Designing a minibinder against a GNAT family N-acetyltransferase

The surface covered by this 64-residue minibinder consists of an exposed strand edge, a neighboring helix and the loop that follows that helix. It belongs to the target, a GNAT family N-acetyltransferase from Bacillota. All structures and binding effects here are computed, and none has been tested by experiment.

Target sequence: MKGVDLLRLFIERTNPKDAEKLWKIQRRAFLDDFKKYQDPMNPYNETLERLKEKIHDFIYYTIYIDELIIGGADIRKKSQTHYRLNRIYIDPTYQNKGYGFNAIKFIEESLPNASIWDLDTPHLSFSNQHLYEKLGYKKVGEHKISEKLTLIDYMKKI

Starting binder sequence: MLLLDFEFEDEGKRVRYWVTLKDGAAYIYQKIEGDDLILGIKWDSLEEFIENFPKYREEIERLQ

Co-folded model of the target and the binder:
Amino acid sequence: MKGVDLLRLFIERTNPKDAEKLWKIQRRAFLDDFKKYQDPMNPYNETLERLKEKIHDFIYYTIYIDELIIGGADIRKKSQTHYRLNRIYIDPTYQNKGYGFNAIKFIEESLPNASIWDLDTPHLSFSNQHLYEKLGYKKVGEHKISEKLTLIDYMKKI
Amino acid sequence: MLLLDFEFEDEGKRVRYWVTLKDGAAYIYQKIEGDDLILGIKWDSLEEFIENFPKYREEIERLQ
């Protein structure tokens, strides 16, 4: 099909100047989760100050489509070979287009020392569970947070 | 400046992988045959990239 321009999914370490934009995207991305589970520790409730601390202290990526910021990812290095996907979020208007899948895959490929990845996700978040299983993660456990929220524990060995 | 540009096969599809240097930063790109999306990631410096992908050091140094 002539005239179809290729989109570029681009990832870089977060510039601190973009913290507020990412914070707003995070709130939009987690609003339905917060309503569903009513967990006060939900990322919807995270302050801008705490997000700025994470950008400074951890491996924080900004995700773009072309030049537009569409989301972020918070990566934790637990050891030289063990990393955690602590959080990833995509603006709701850009969800269900494969961008989360491709972003996670490319981030993992760009951290070649990581042979073990872990994450968790809420028990009723079935689309997230499917996404991680498609990426090669396997359920290794679960833990109850409240009457409304259980987290499913996932691990991937490369 | 183009530092690497090669193709390989992954799960039956050709993949182009290329690395550019611009203003001291290394930009790594990947395009999978048949996809409409180019994947890209920036490393803040060429040395940081090489430290994480040491297998490319010799080839890159030959170009310098």
């Amino acid at each position: 099909m002539k005239g179809v321009d290729l989109l570029r999914l681009f990832i870089e370490r977060t510039n601190p100047k973009d913290a507020e934009k990412l914070w707003k995207i995070q709130r939009r991305a987690f609003l339905d989760d917060f309503k569903k589970y009513q967990d006060p520790m939900n990322p919807y409730n995270e302050t801008l100050e705490r997000l700025k601390e994470k950008i400074h202290d951890f491996i924080y990526y900004t995700i773009y489509i072309d030049e537009l910021i569409i989301g972020g990812a918070d990566i934790r290095k637990k050891s030289q070979t063990h990393y955690r996907l602590n959080r990833i979020y995509i603006d709701p208007t850009y969800q269900n287009k494969g961008y989360g899948f491709n972003a996670i895959k490319f981030i993992e490929e760009s951290l070649p020392n990581a042979s073990i990845w872990d994450l968790d996700t809420p028990h009723l978040s079935f689309s997230n569970q499917h996404l991680y299983e498609k990426l090669g993660y396997k359920k290794v456990g679960e833990h109850k947070i409240s009457e409304k929220l259980t987290l499913i524990d996932y691990m991937k060995k490369i | 400046m183009l530092l690497l540009d090669f193709e390989f096969e992954d799960e039956g599809k050709r993949v182009r992988y290329w690395v550019t240097l611009k203003d001291g930063a290394a930009y790594i790109y990947q395009k999978i045959e048949g996809d409409d999306l180019i994947l890209g990631i920036k490393w803040d410096s060429l040395e940081e990239f090489i430290e994480n992908f040491p297998k490319y050091r010799e080839e890159i140094e030959r170009l310098q």

The binder's fourth strand and the loop before it pair with the target's edge, making backbone hydrogen bonds to target L7, L9 and I11. Binder L37, L39 and I41 fit between the target's strand and helix, while binder I38 and K42 lie against the strand's other face. Each trial mutates the best design so far, called the reference, and is judged against it.

What does D10R/D36N mean for binding to the target? Binding is predicted to improve. Binder D10, on the first strand, has no lasting contact, whereas arginine forms a salt bridge with target E109, despite the nearby positive charge of target K105. Binder loop residue 36 keeps its backbone bond to target L7. The new charge pair is a plausible cause, though neither mutation is tested alone. Both enter the reference.

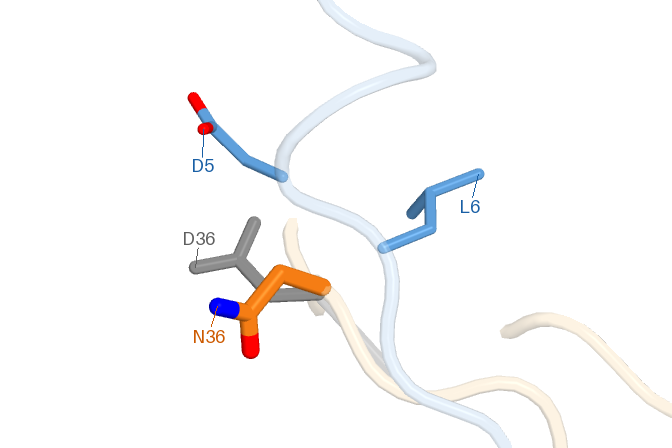
Binder D36N beside target D5 and L6, with the old side chain gray, the new one orange and target residues blue. The close-ups each come from a single predicted structure, whose polar contacts are dashed; the text follows the consensus of the predictions, so the two can differ.

Does R10Y/L39H make a better, worse or equivalent binder? A far worse one, by prediction. The model finds no reliable placement for it, so its contacts are unknown. Tyrosine cannot keep the salt bridge to target E109, and polar histidine may suit target L9 and F106 less well than leucine does. The reference stands.

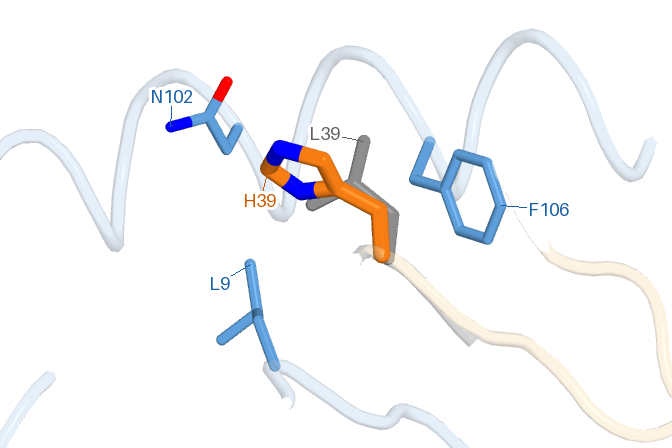
Binder L39H among target L9, N102 and F106.

How would binding shift if the binder took on K42Y? It would likely weaken sharply. Binder K42 rests against target F10 and E12 and forms a salt bridge with the latter. The variant cannot be placed with confidence and is dropped; perhaps a rigid, neutral ring is a poor substitute for a flexible, charged chain here.

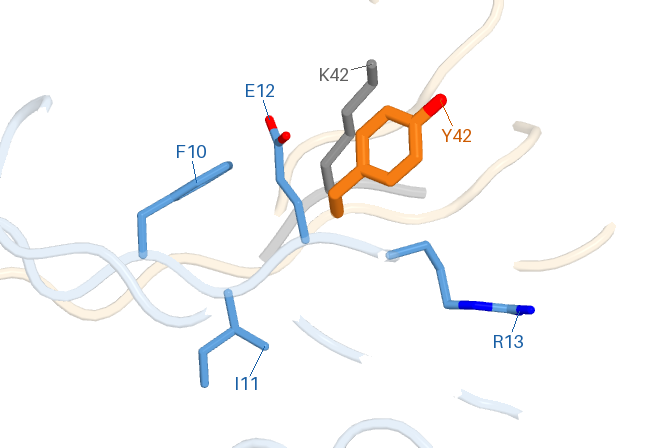
Binder K42Y alongside target F10, I11, E12 and R13.

What follows for binding from L63A? The model predicts a gain. This position on the binder's second helix has no persistent contact with the target as either leucine or alanine, so the contacts do not explain the result. The mutation is carried forward.

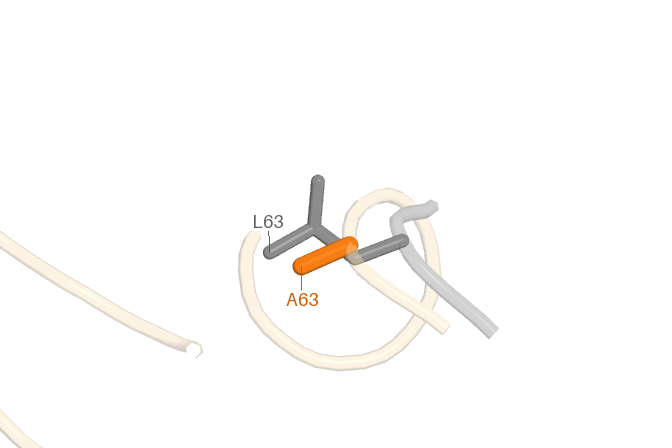
Binder L63A, with no target residue close enough to draw.

Is L39M/K42H better than the reference, worse or equivalent? It is computed to be far worse, and is discarded. No trustworthy complex emerges. Methionine reshapes the side chain that met target L9, N102 and F106, while mostly neutral histidine is a doubtful partner for target E12. Either or both could be responsible.

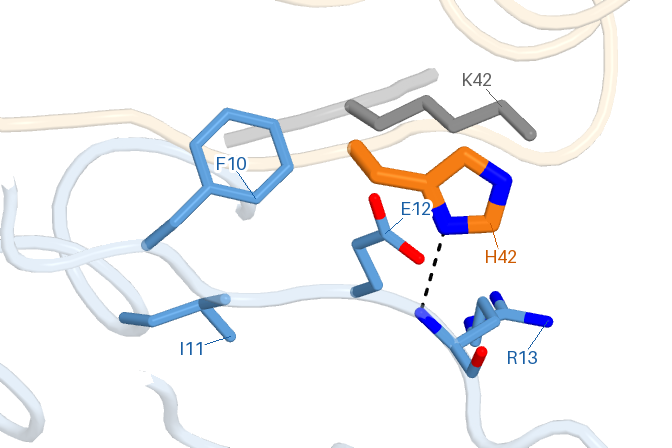
Binder K42H near target F10 through R13.

Which way would N52Y move binding? It would probably stay about the same. On the binder's first helix, asparagine touches target P112, and the larger tyrosine also reaches target L111 and N113. Wider coverage of this loop brings no clear benefit here, and the reference keeps asparagine.

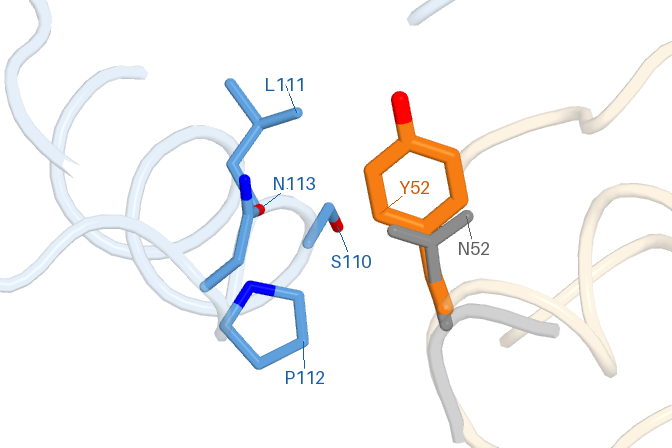
Binder N52Y facing target S110, L111, P112 and N113.

What is the consequence of L37I? Reduced binding is expected. Binder L37 sits among target L7, L9, Y99 and N102. Isoleucine loses the contact with N102, and binder L39 also loses target L9. Since the two side chains are equal in size and both hydrophobic, branching nearer the backbone seems to spoil the fit. Leucine stays.

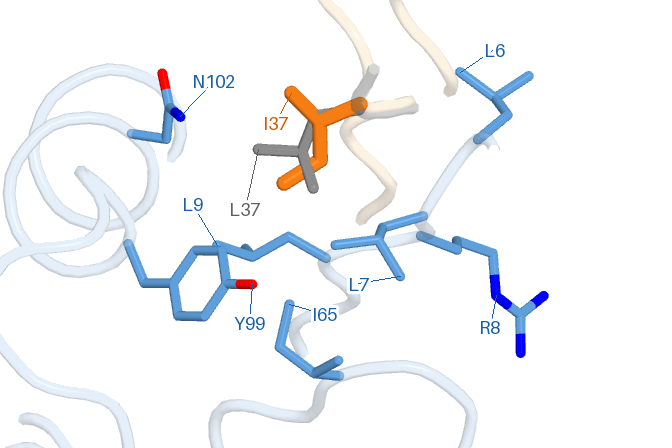
Binder L37I near target L7, L9, Y99 and N102.

Does L39A/I41Y rank above, below or level with the reference? Far below in predicted binding, with no dependable bound structure. Alanine removes most of the side chain that lay against target L9, N102 and F106, and tyrosine may crowd the space beside target I11 and F106. Their effects cannot be separated, and neither is kept.

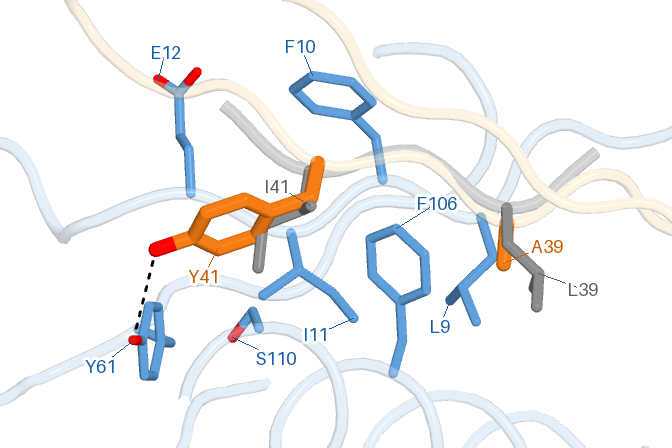
Binder L39A/I41Y with target L9, I11, Y61, F106 and S110.

How would binding respond to I38Y? It would likely fall steeply. Binder I38 touches target L6 and R8. Tyrosine keeps both, adds side contact with target L7 and preserves the backbone bonds, so the contacts leave the loss unexplained. A bulky ring may simply sit poorly on the paired strands. The reference is unchanged.

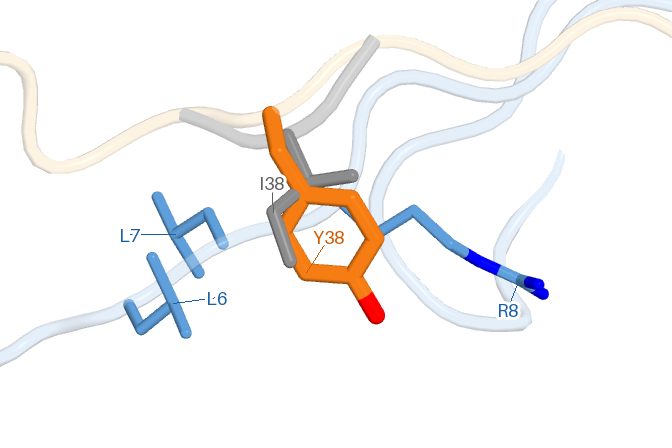
Binder I38Y beside target L6, L7 and R8.

What does K31E/L39V do to binding? It lowers it, according to the model. On the binder's third strand, lysine leans on target L6, which glutamate only grazes. Binder V39 retains leucine's partners, though perhaps less snugly, and binder Y29 gains contact with target F10. Shorter reach at either mutated position could explain the loss, and the pair is set aside.

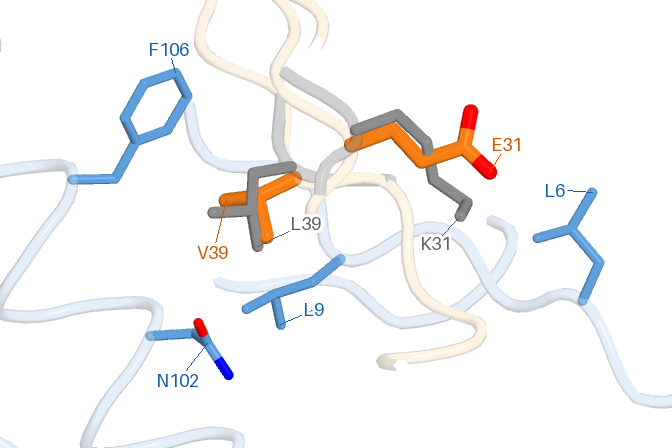
Binder K31E/L39V with target L6, L9, N102 and F106.

Is I38M/F53Y an improvement, a setback or neither? A large setback is predicted. Binder M38 keeps the backbone bonds and the contact with target R8 but loses target L6. At binder loop position 53, tyrosine stays against target P112 and trades contact with target S110 for a hydrogen bond to the backbone of target E109. Lost packing may outweigh that bond. Neither mutation is retained.

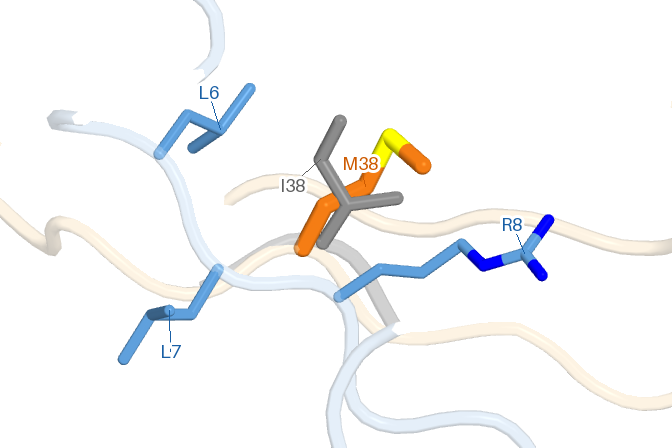
Binder I38M next to target L6, L7 and R8.

How would binding change with L37I/I38L/L39Q? It would likely become much weaker. Binder L38 preserves the old contacts, but I37 now touches only target Y99, and Q39 only target F106. Binder Q30 also loses a hydrogen bond to target E109. The hydrophobic center of the interface appears to loosen, and the reference holds.

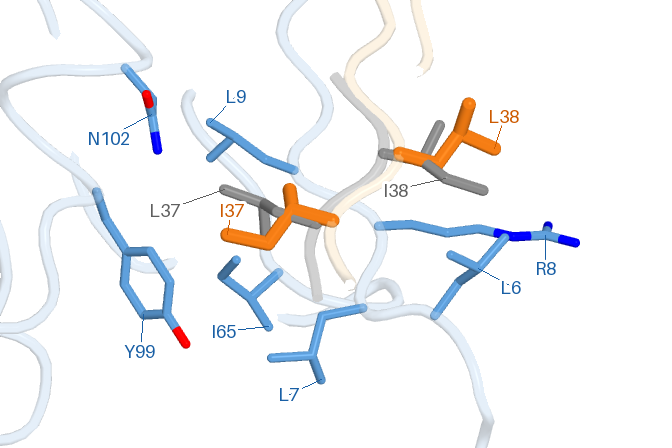
Binder L37I/I38L with target L6 through L9, Y99 and N102.

What effect does W43Y have on binding? Enhanced binding is predicted. Tryptophan, on the binder's fourth strand, rests against target S110. Tyrosine does too, and adds a hydrogen bond to that residue's backbone, while binder I41 also comes into contact with it. A smaller ring bearing a hydroxyl probably suits the end of the target helix, where backbone groups are often free to bond. This becomes the reference.

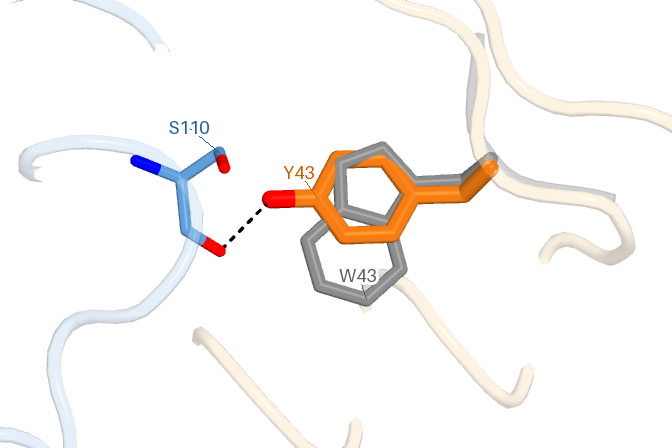
Binder W43Y beside target S110.

Does I41V/A63N give a better, worse or equivalent binder? A worse one in the model. Binder V41 still meets target I11, F106 and S110, and position 63 still makes no stable contact, but binder Y43 no longer nestles against target S110. The smaller valine may unsettle local packing, although A63N could contribute. Both are left behind.

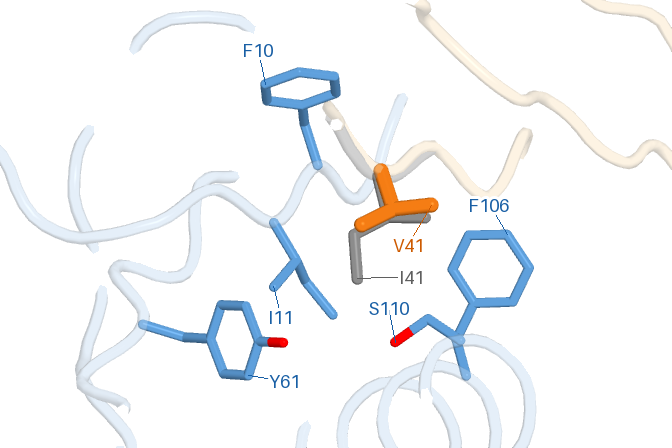
Binder I41V among target I11, Y61, F106 and S110.

Where would Y27D/I41V take binding? Probably downward. Both binder positions keep their partners, with D27, on the third strand, still against target F10. Elsewhere, binder Y17, I28 and Y29 gain contacts with target E109, F106 and F10, respectively, but binder R10 loses its salt bridge. That loss, a charge replacing an aromatic ring, or the smaller valine could each matter. The variant is not adopted.

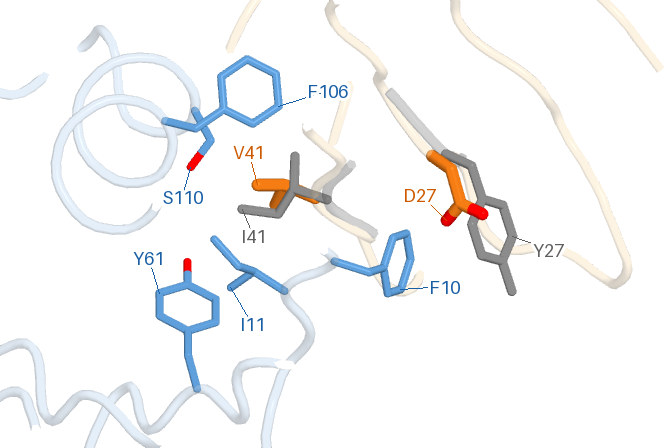
Binder Y27D/I41V with target F10, I11, F106 and S110.

What does I28A/N52L mean for binding? Little change is expected. Position 28, on the binder's third strand, only brushes target F106 before and after, and binder L52 touches target P112 as asparagine did. Binder Y43 loses its hydrogen bond without evident net cost, which cautions against giving that bond too much weight. The reference remains.

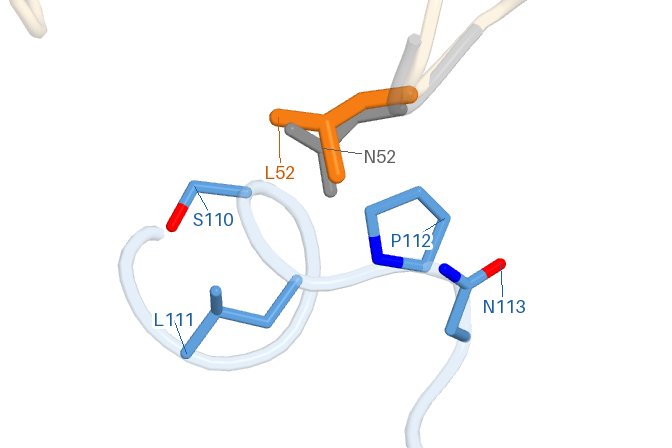
Binder N52L near target S110 through N113.

Is Y29L/L37I/N52D better, worse or equivalent? Far worse, the model suggests. Binder residue 29, on the third strand, loses its faint contact with target R8, binder I37 again misses target N102, and binder Y43 stops resting against target S110. Binder D52 still touches target P112. L37I was unfavorable alone and probably accounts for part of the drop. None is kept.

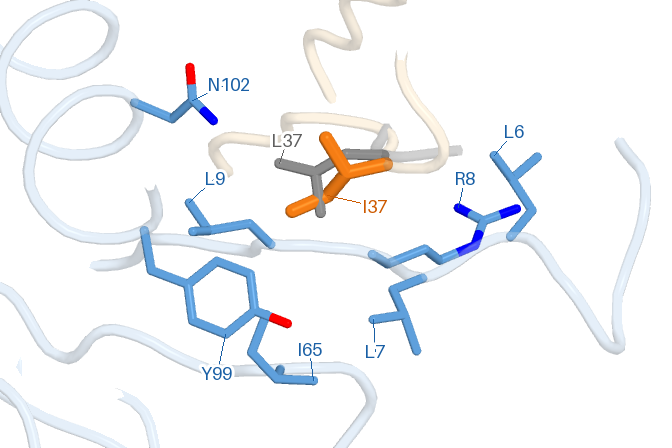
Binder L37I with target L7, L9, I65, Y99 and N102.

How would binding shift with I28A/Q30M/N52Y? It would probably strengthen. On the binder's third strand, A28 still skims target F106, while M30 lies against that ring as glutamine did, without the hydrogen bond to target E109. Binder Y52 spreads across target L111, P112 and N113. Binder I41 gains target Y61, and binder K42 loses its salt bridge. Nonpolar methionine may suit the ring better, but it is never tested alone, so credit belongs to the combination, which is carried forward.

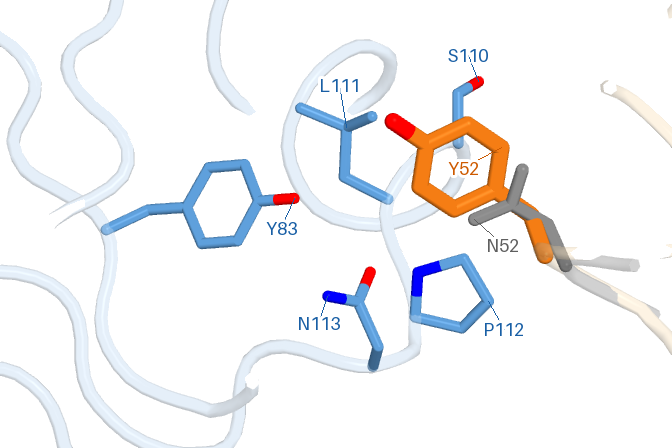
Binder N52Y with target Y83, L111, P112 and N113.

The best design overall carries D10R/I28A/Q30M/D36N/W43Y/N52Y/L63A. It is predicted to bind far better than the starting design, and its interface is modeled with confidence.

Final binder sequence: MLLLDFEFEREGKRVRYWVTLKDGAAYAYMKIEGDNLILGIKYDSLEEFIEYFPKYREEIERAQ

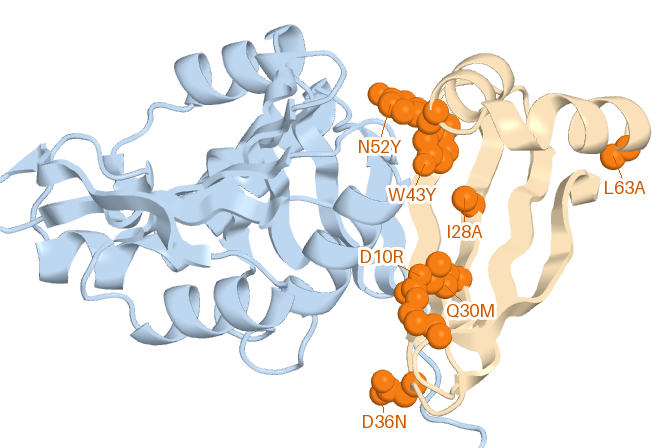
The whole final complex, with the target pale blue, the binder pale orange and side chains that differ from the start as orange spheres.

For this target, the predictions favor a binder strand that pairs with target L7 through I11 and carries closely fitting aliphatic side chains: leucine at binder positions 37 and 39, and isoleucine at 38 and 41. Lysine is favored at binder position 42, although its salt bridge appears dispensable. Around this center, the preferred design places arginine at 10 near target E109 and tyrosine at 43 against target S110. It also combines methionine at 30, on target F106, with tyrosine at 52, over the target loop, and alanine at 28. Alanine at 63 helps for reasons the contacts do not reveal.

The predictions argue against reshaping the central strand. Every variant that alters binder position 37, 38, 39, 41 or 42 fares worse, though many carry other mutations too. The clearest things to avoid are tyrosine at 38 or 42 and even the modest exchange of leucine for isoleucine at 37.